# Reading a minibinder interface on an NAD(P)-binding domain

The surface covered here is made mostly of loops, bordered by short stretches of helix and strand, and it mixes hydrophobic side chains, exposed backbone and positive charges. It belongs to an NAD(P)-binding domain-containing protein from Pleosporales. The binder has 78 residues, three helices and an acidic tail.

Target sequence: MEFKIVLTGVTGRIGSEVLRQCLKDPSITSVIALSRRPLPDVVQDPKLDLIVMNDFDDYSEDVLAKLAGAVGCVWLFRSIAIQPKLELDYPKAFANAMLRTFAQTRNHFRYVHVSGAMVERDQNKSLWLGATLRKLKGQGEIQALGFANNASAGGRWETFIARPGGVVKGGTALGEAAAMLGGGFGWAIKSDELALALIETVKNGDEELTLRPLPLVTKGRKVKAKLVAQ

Starting binder: MSEILEEFFKAFLRAAESSTDPDDYDNEEVAPIYYVALLALVVKDADSDDSEDDIKELLNIFSSMVFGGSIDDDDDDD

Structure prediction before any mutation:
């Protein structure tokens, strides 16, 4: 059975783990990685199609043909700069492009938008720390949740918002300590466990549309434990 | 990098001020900041060649938690 997933941010802390896990997973048959620039150091794999996008606002017919039939996306743009184009326009353009492919296919599509623990949707709330960026990313969450309501979705688009806490690399003393001390509260999550949680959400969804930090830790650890038992 | 350090120290100072009010114990924004502050104290006590890497990791934990982002350089953009 074909399982095509679309990824962004594949060289980042989270995205590199998502890519690695997707390529290892025999149930995932095709990976489309969208990138703003050439990635000569990314591993070559028969399952992986790396598409260099001149502009994330513009999806050519060749790109649409490759996107058609995808069953999900892990959307990762983890900038800390205030960039409305990146936070709002790029996800919107992607959603519009994917929805155009829905006329040709009948698959269900799960869009997983990766955000952050303290991102704020309430534009009227007073915030004492990071207000502009936290609210901008909150607008991104609201927009992404709205993609499911597009008339072209036809009930086949689900949006999930992932709000991880601090994302840590395993294998360092600090990273392991942070995961051990904060993981039970959801304040830290190891990047491999987060990747597993995101992929699981593409595969099976969740009861909640917004996955808060502790549920993400719980989901990732559960998937990881299942893989080790195999 | 220096912008993130300034935001980190502002968050730390604000959390310290908030902890003098019992009602602020329930502030969901304060407890995670205290967690990062405690990790920073652990790093400060380390006298090692890895201190720069530990500071970068702390800033990434902070950035991920607060902003949903990473301080890794632009080469990680795709």
């Amino acid at each position: 059975m074909e399982f095509k997933i679309v990824l962004t941010g594949v060289t980042g802390r989270i995205g590199s783990e998502v890519l690695r896990q997707c390529l290892k997973d025999p149930s995932i048959t095709s990976v489309i990685a969208l990138s703003r620039r050439p990635l000569p150091d990314v591993v070559q794999d028969p399952k992986l199609d790396l598409i260099v996008m001149n502009d994330f606002d513009d999806y050519s017919e060749d790109v649409l043909a490759k996107l058609a039939g995808a069953v999900g996306c892990v959307w990762l743009f983890r900038s800390i700069a205030i960039q409305p184009k990146l936070e709002l326009d790029y996800p919107k353009a992607f959603a519009n492009a994917m929805l155009r492919t829905f006329a040709q296919t009948r698959n269900h599509f799960r869009y997983v938008h990766v955000s952050g623990a303290m991102v704020e949707r309430d534009q009227n709330k007073s915030l004492w720390l990071g207000a502009t960026l936290r609210k901008l990313k909150g607008q991104g969450e609201i927009q992404a949740l709205g993609f499911a309501n597009n008339a072209s979705a036809g009930g086949r688009w689900e949006t999930f918002i992932a709000r991880p806490g601090g994302v840590v690399k395993g294998g360092t003393a600090l990273g392991e300590a942070a995961a051990m001390l904060g993981g039970g509260f959801g304040w830290a999550i190891k990047s491999d466990e987060l990747a597993l949680a995101l992929i699981e959400t593409v595969k099976n969804g969740d009861e909640e549309l917004t996955l808060r930090p502790l549920p993400l830790v719980t989901k990732g650890r559960k998937v990881k434990a299942k893989l080790v038992a195999q | 990098m220096s912008e993130i350090l300034e935001e980190f120290f502002k968050a730390f100072l604000r959390a310290a001020e908030s902890s003098t009010d019992p009602d602020d114990y329930d502030n969901e924004e304060v407890a995670p900041i205290y967690y990062v502050a405690l990790l920073a104290l652990v790093v400060k006590d380390a006298d090692s060649d890895d201190s720069e890497d530990d500071i970068k990791e702390l800033l990434n934990i902070f950035s991920s938690m607060v902003f949903g982002g990473s301080i890794d350089d632009d080469d990680d953009d795709d």

Every structure and outcome below comes from computation, and none from measurement. Each step makes substitutions in the best design so far and is compared with it.

## Step 1: A16R, I61L and D76S

If A16R, I61L and D76S are made, binding is predicted to be better. In the binder's third helix, Leu61 keeps isoleucine's contact with target Val168 and adds Gly166, perhaps because its branch lies farther from the backbone. Arg16 finds no steady partner, and Ser76 only grazes the target. The credit cannot be divided, and all three carry forward.

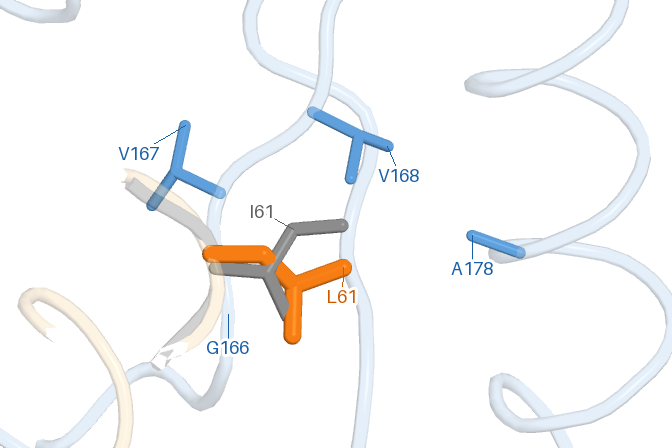
I61L beside target Gly166, Val167, Val168 and Ala178, with the old side chain gray, the new one orange and target residues blue. The close-ups each come from a single predicted structure, whose polar contacts are dashed; a bond that most other predictions lack is treated as absent in the text.

## Step 2: R14E, P32A and M65I

Introduce R14E, P32A and M65I and the prediction is a decline in binding. In the first helix, Arg14 lies against target Trp128 and hydrogen-bonds to its backbone; glutamate, shorter and unable to donate that bond, does neither. Ala32 and Ile65 both retain target Trp187. The lost arginine is a plausible but unisolated cause, and the set is dropped.

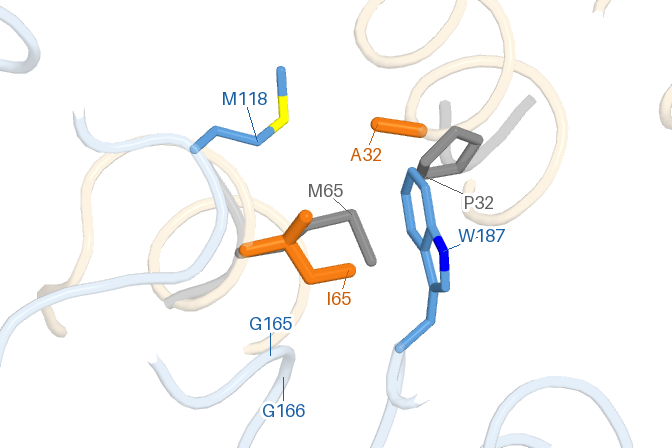
M65I and P32A with target Met118, Gly165, Gly166 and Trp187.

## Step 3: E29V, K56E and D78E

The binder with E29V, K56E and D78E is expected to bind less avidly than the best design so far. Glu29, in the second helix, forms a salt bridge with target Arg134 and a hydrogen bond with Trp128. Valine can make neither, and the binder shifts. Its positions 56 and 78 have little or no contact either way, so suspicion falls on E29V. None is kept.

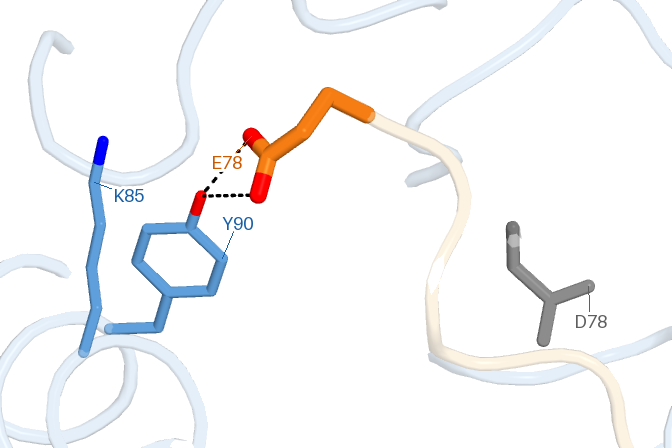
D78E near target Lys85 and Tyr90, with the old binder overlaid on the new pose.

## Step 4: S18D

The predicted outcome of S18D is a much more stable complex. Ser18, in the loop after the first helix, has no steady contact. Asp18 makes backbone hydrogen bonds with target Gly130 and Ala131, and further bonds to Ala131 and Thr132. These residues lead into a target helix, where exposed backbone NH groups would suit a carboxylate.

Nearby, binder Phe12 and Ala15 take over from Ala11 and Arg14 against target Trp128 and Leu129. S18D carries forward.

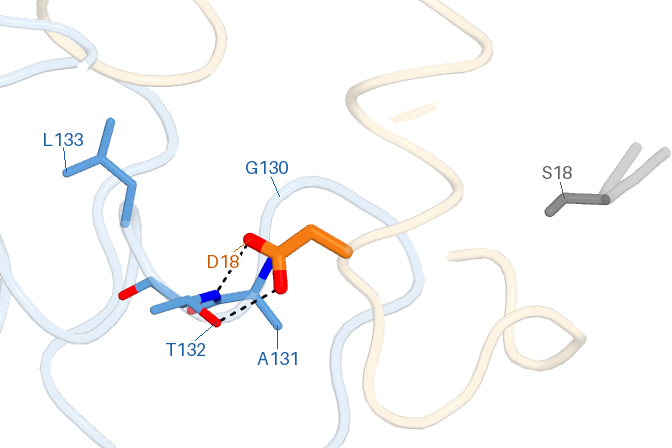
S18D with target Gly130, Ala131, Thr132 and Leu133, the old binder overlaid on the new pose.

## Step 5: S64F, V66Y and D73L

The S64F, V66Y, D73L mutant is predicted to bind far less avidly. Ser64, in the third helix, hydrogen-bonds to target Arg78 and the backbone of Gly165 and Val167. Phenylalanine adds packing but forfeits those bonds, probably a poor trade. Tyr66 keeps valine's partners, and Leu73 loses only a faint contact. The set is discarded.

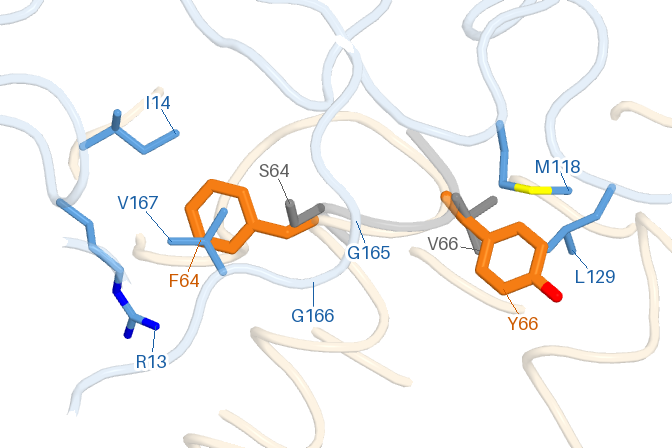
S64F and V66Y among target Arg13, Ile14, Met118, Leu129 and Gly165 to Val167.

## Step 6: Y25W, P32V and L58Y

If Y25W, P32V and L58Y are made, binding is expected to be much poorer. Tyr25, in a binder loop, rests on target Trp128, whereas the larger Trp25 finds no steady contact. Position 32 moves from target Trp187 to Trp128, while Tyr58 retains Leu174. With the whole pose shifting, blame is hard to assign. None carries forward.

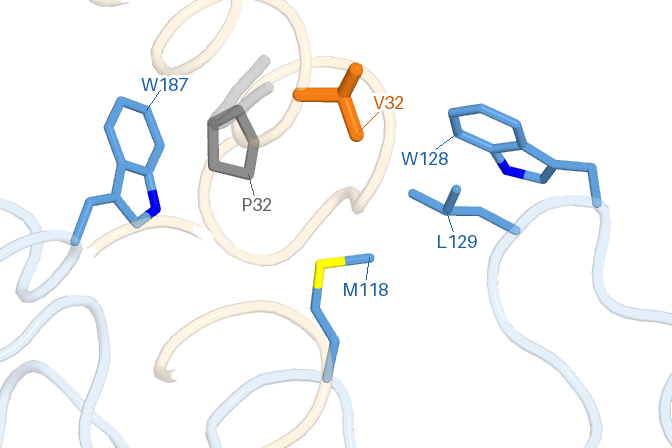
P32V with target Met118, Trp128, Leu129 and Trp187.

## Step 7: P32A

Introduce P32A alone and the model gives a steep decline in binding. Pro32, early in the second helix, sits against target Trp187; here alanine merely brushes Met118. Alanine did reach Trp187 in step 2, so proline's value may include stiffening the backbone as well as facing an aromatic ring. Proline stays.

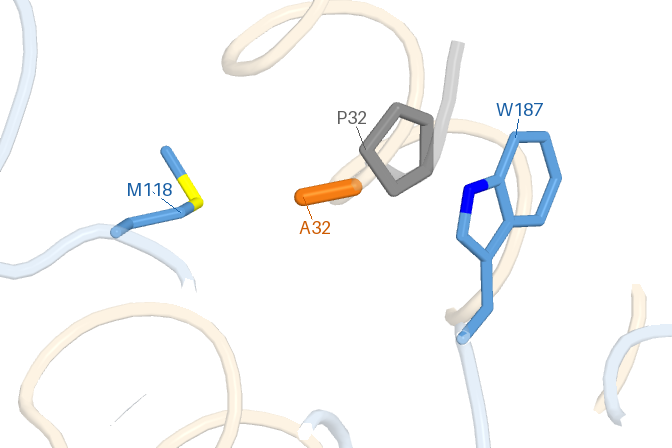
P32A beside target Met118 and Trp187.

## Step 8: L39F, L61F and G68T

The binder with L39F, L61F and G68T is predicted to bind far less avidly. Beforehand, Leu39 meets target Ala178, Leu61 meets Gly166 and Val168, and the backbone of Gly68 bonds to Arg78. All three replacements are bulkier, so crowding is conceivable, but no reliable pose emerges to explain the result. The set is dropped.

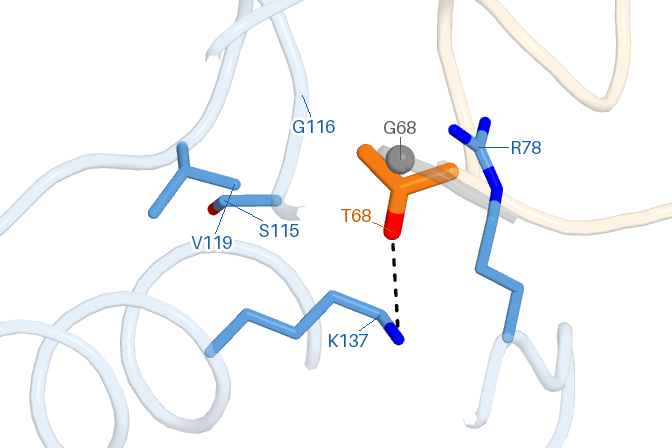
G68T with target Arg78, Ser115, Gly116, Val119 and Lys137.

## Step 9: D18G, S19A and P32Q

The computed outcome of D18G, S19A and P32Q is a strongly destabilized complex. Gly18 loses all of aspartate's hydrogen bonds, Ala19 leaves target Trp128, and binder Thr20 and Asp21 release the backbone of target Leu127. Gln32 still touches target Trp187. The loop seems to have lost its anchor, though no substitution is isolated. None is kept.

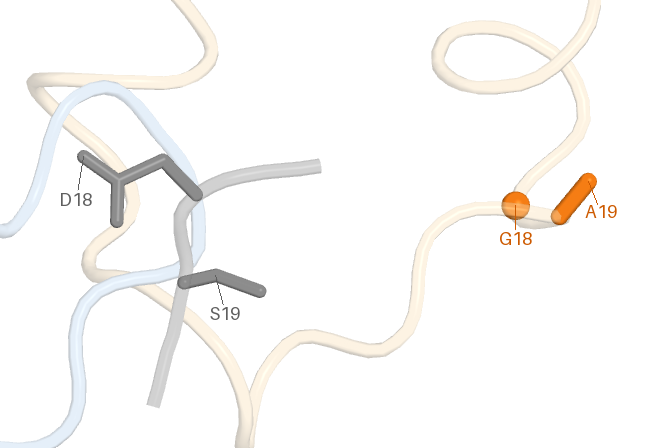
D18G and S19A, with the old binder overlaid on the new pose and no target residue close enough to draw.

## Step 10: S76D

The S76D mutant is expected to bind about as well as the best design so far. This tail position skims target Gln83 as serine, and Arg36, Arg37 and Phe77 as aspartate. Since this reverses D76S, that substitution probably matters little in the present design. Ser76 stays.

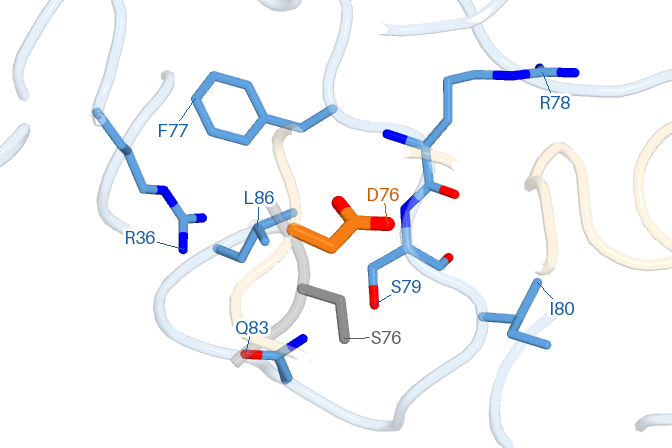
S76D near target Arg36, Phe77 to Ile80, Gln83 and Leu86.

## Step 11: A31G, D74T and D78Y

If A31G, D74T and D78Y are made, predicted binding is much poorer. In the tail, Tyr78 gains packing on target Phe77, Leu86 and Tyr90, and Thr74 grazes Ser79. Gly31, however, nearly loses alanine's contact with target Trp187 and may loosen the second helix. Whichever is responsible, the new tail contacts do not compensate, and the set is discarded.

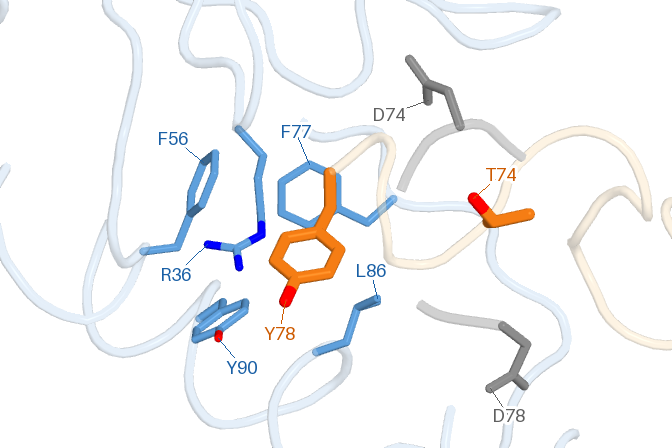
D78Y and D74T with target Arg36, Phe56, Phe77, Leu86 and Tyr90, the old binder overlaid on the new pose.

## Step 12: E29V

Introduce E29V by itself and the prediction is a large decline in binding. Valine again gives up target Met118, Trp128 and Arg134, and the pose shifts. This supports the suspicion from step 3: the site appears to need both glutamate's reach and its carboxylate. Glu29 stays.

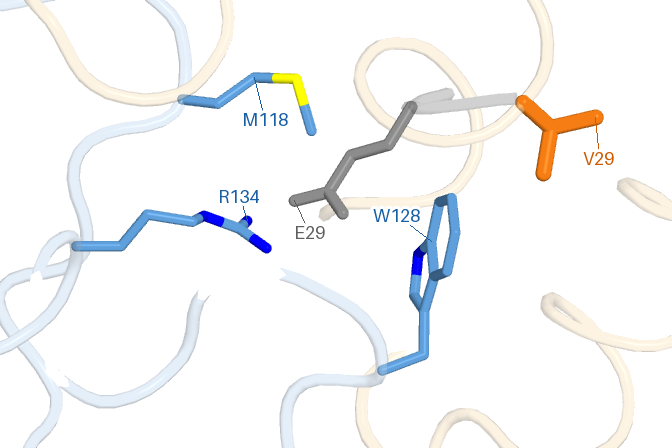
E29V with target Met118, Trp128 and Arg134.

## Step 13: Y25P

The binder with Y25P is expected to bind far less avidly. Proline loses tyrosine's contact with target Trp128, and binder Phe12 and Ala15 lose their contacts too. Tryptophan also missed that partner, so tyrosine's particular shape may matter more than aromaticity alone. Tyr25 stays.

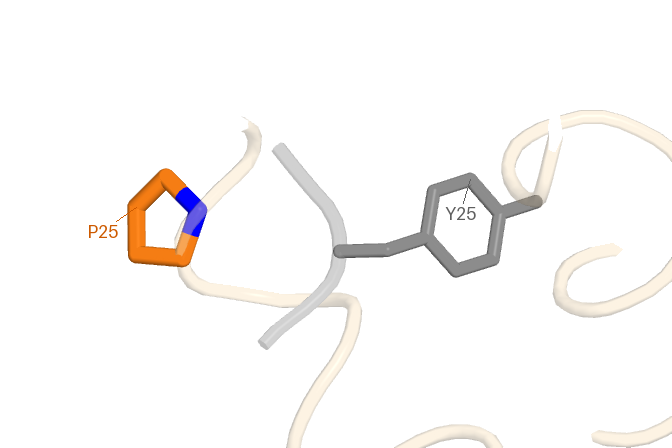
Y25P, with the old binder overlaid on the new pose and no target residue near enough to draw.

## Step 14: D72S

The predicted outcome of D72S is a greatly destabilized complex. Asp72, in the tail, forms a salt bridge with target Arg13, which the neutral serine cannot replace. Binder Asn60 also loses Arg13, suggesting that the bridge helps position this arginine. Asp72 stays.

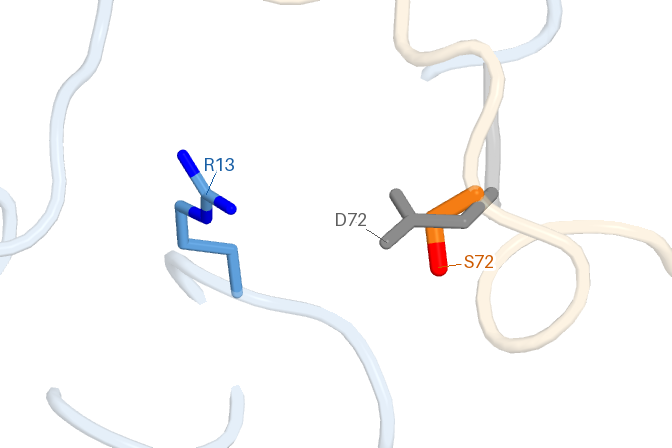
D72S beside target Arg13.

## Step 15: D26L

The D26L mutant is predicted to bind much less avidly. Asp26, in the loop before the second helix, pairs with target Lys125. Leucine goes to target Trp187 instead, and the binder shifts, apparently exchanging a charge pair that orients it for less useful hydrophobic contact. Asp26 stays.

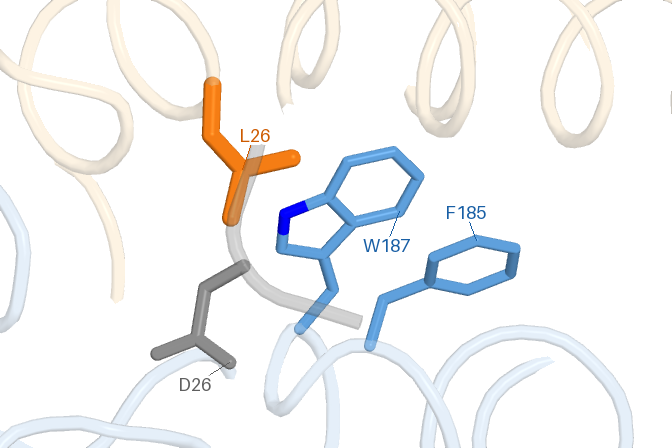
D26L with target Phe185 and Trp187, the old binder overlaid on the new pose.

## Step 16: S70E

If S70E is made, binding is predicted to be far poorer. Glu70, in the tail, keeps serine's backbone hydrogen bond with target Arg78 and adds packing and a salt bridge there. Those local contacts do not explain the decline, although distant binder Ala15 and Arg16 lose contacts with target Trp128 to Gly130. Ser70 stays.

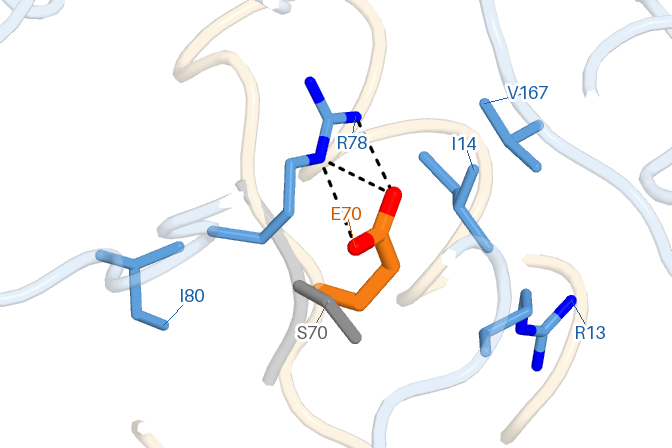
S70E among target Arg13, Ile14, Arg78, Ile80 and Val167.

## What this target wants from a binder

The best design overall comes from step 4. It carries A16R, S18D, I61L and D76S, and is predicted to bind far better than the starting binder.

Final binder: MSEILEEFFKAFLRAREDSTDPDDYDNEEVAPIYYVALLALVVKDADSDDSEDDIKELLNLFSSMVFGGSIDDDDSDD

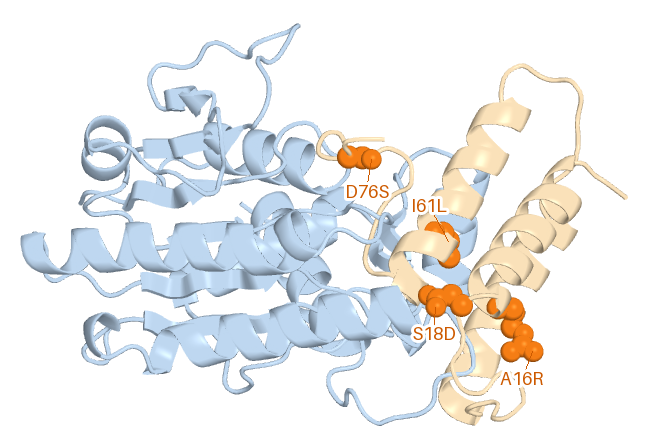
The whole final complex, with the target pale blue, the binder pale orange and side chains that differ from the start as orange spheres.

The predictions favor a close fit around the target loop containing Trp128. Binder Asp18 supplies a short acidic side chain where that loop enters a helix, while Phe12, Arg16, Tyr25 and Glu29 surround the tryptophan. Binder Pro32, with Ala31, meets target Trp187. In the binder's third helix, the favored design has an aliphatic Leu61 and a small, polar Ser64, though neither is tested alone.

They also favor acidic binder residues at 26, 29 and 72, paired with target Lys125, Arg134 and Arg13 respectively. Binder position 76 tolerates serine or aspartate.

Avoid removing those charges, replacing Tyr25 or Pro32, or adding bulk at several interface positions together. Extra contacts are no guarantee: designs with Tyr78 or Glu70 gain them locally, yet lose others around target Trp128 and are predicted to bind much worse.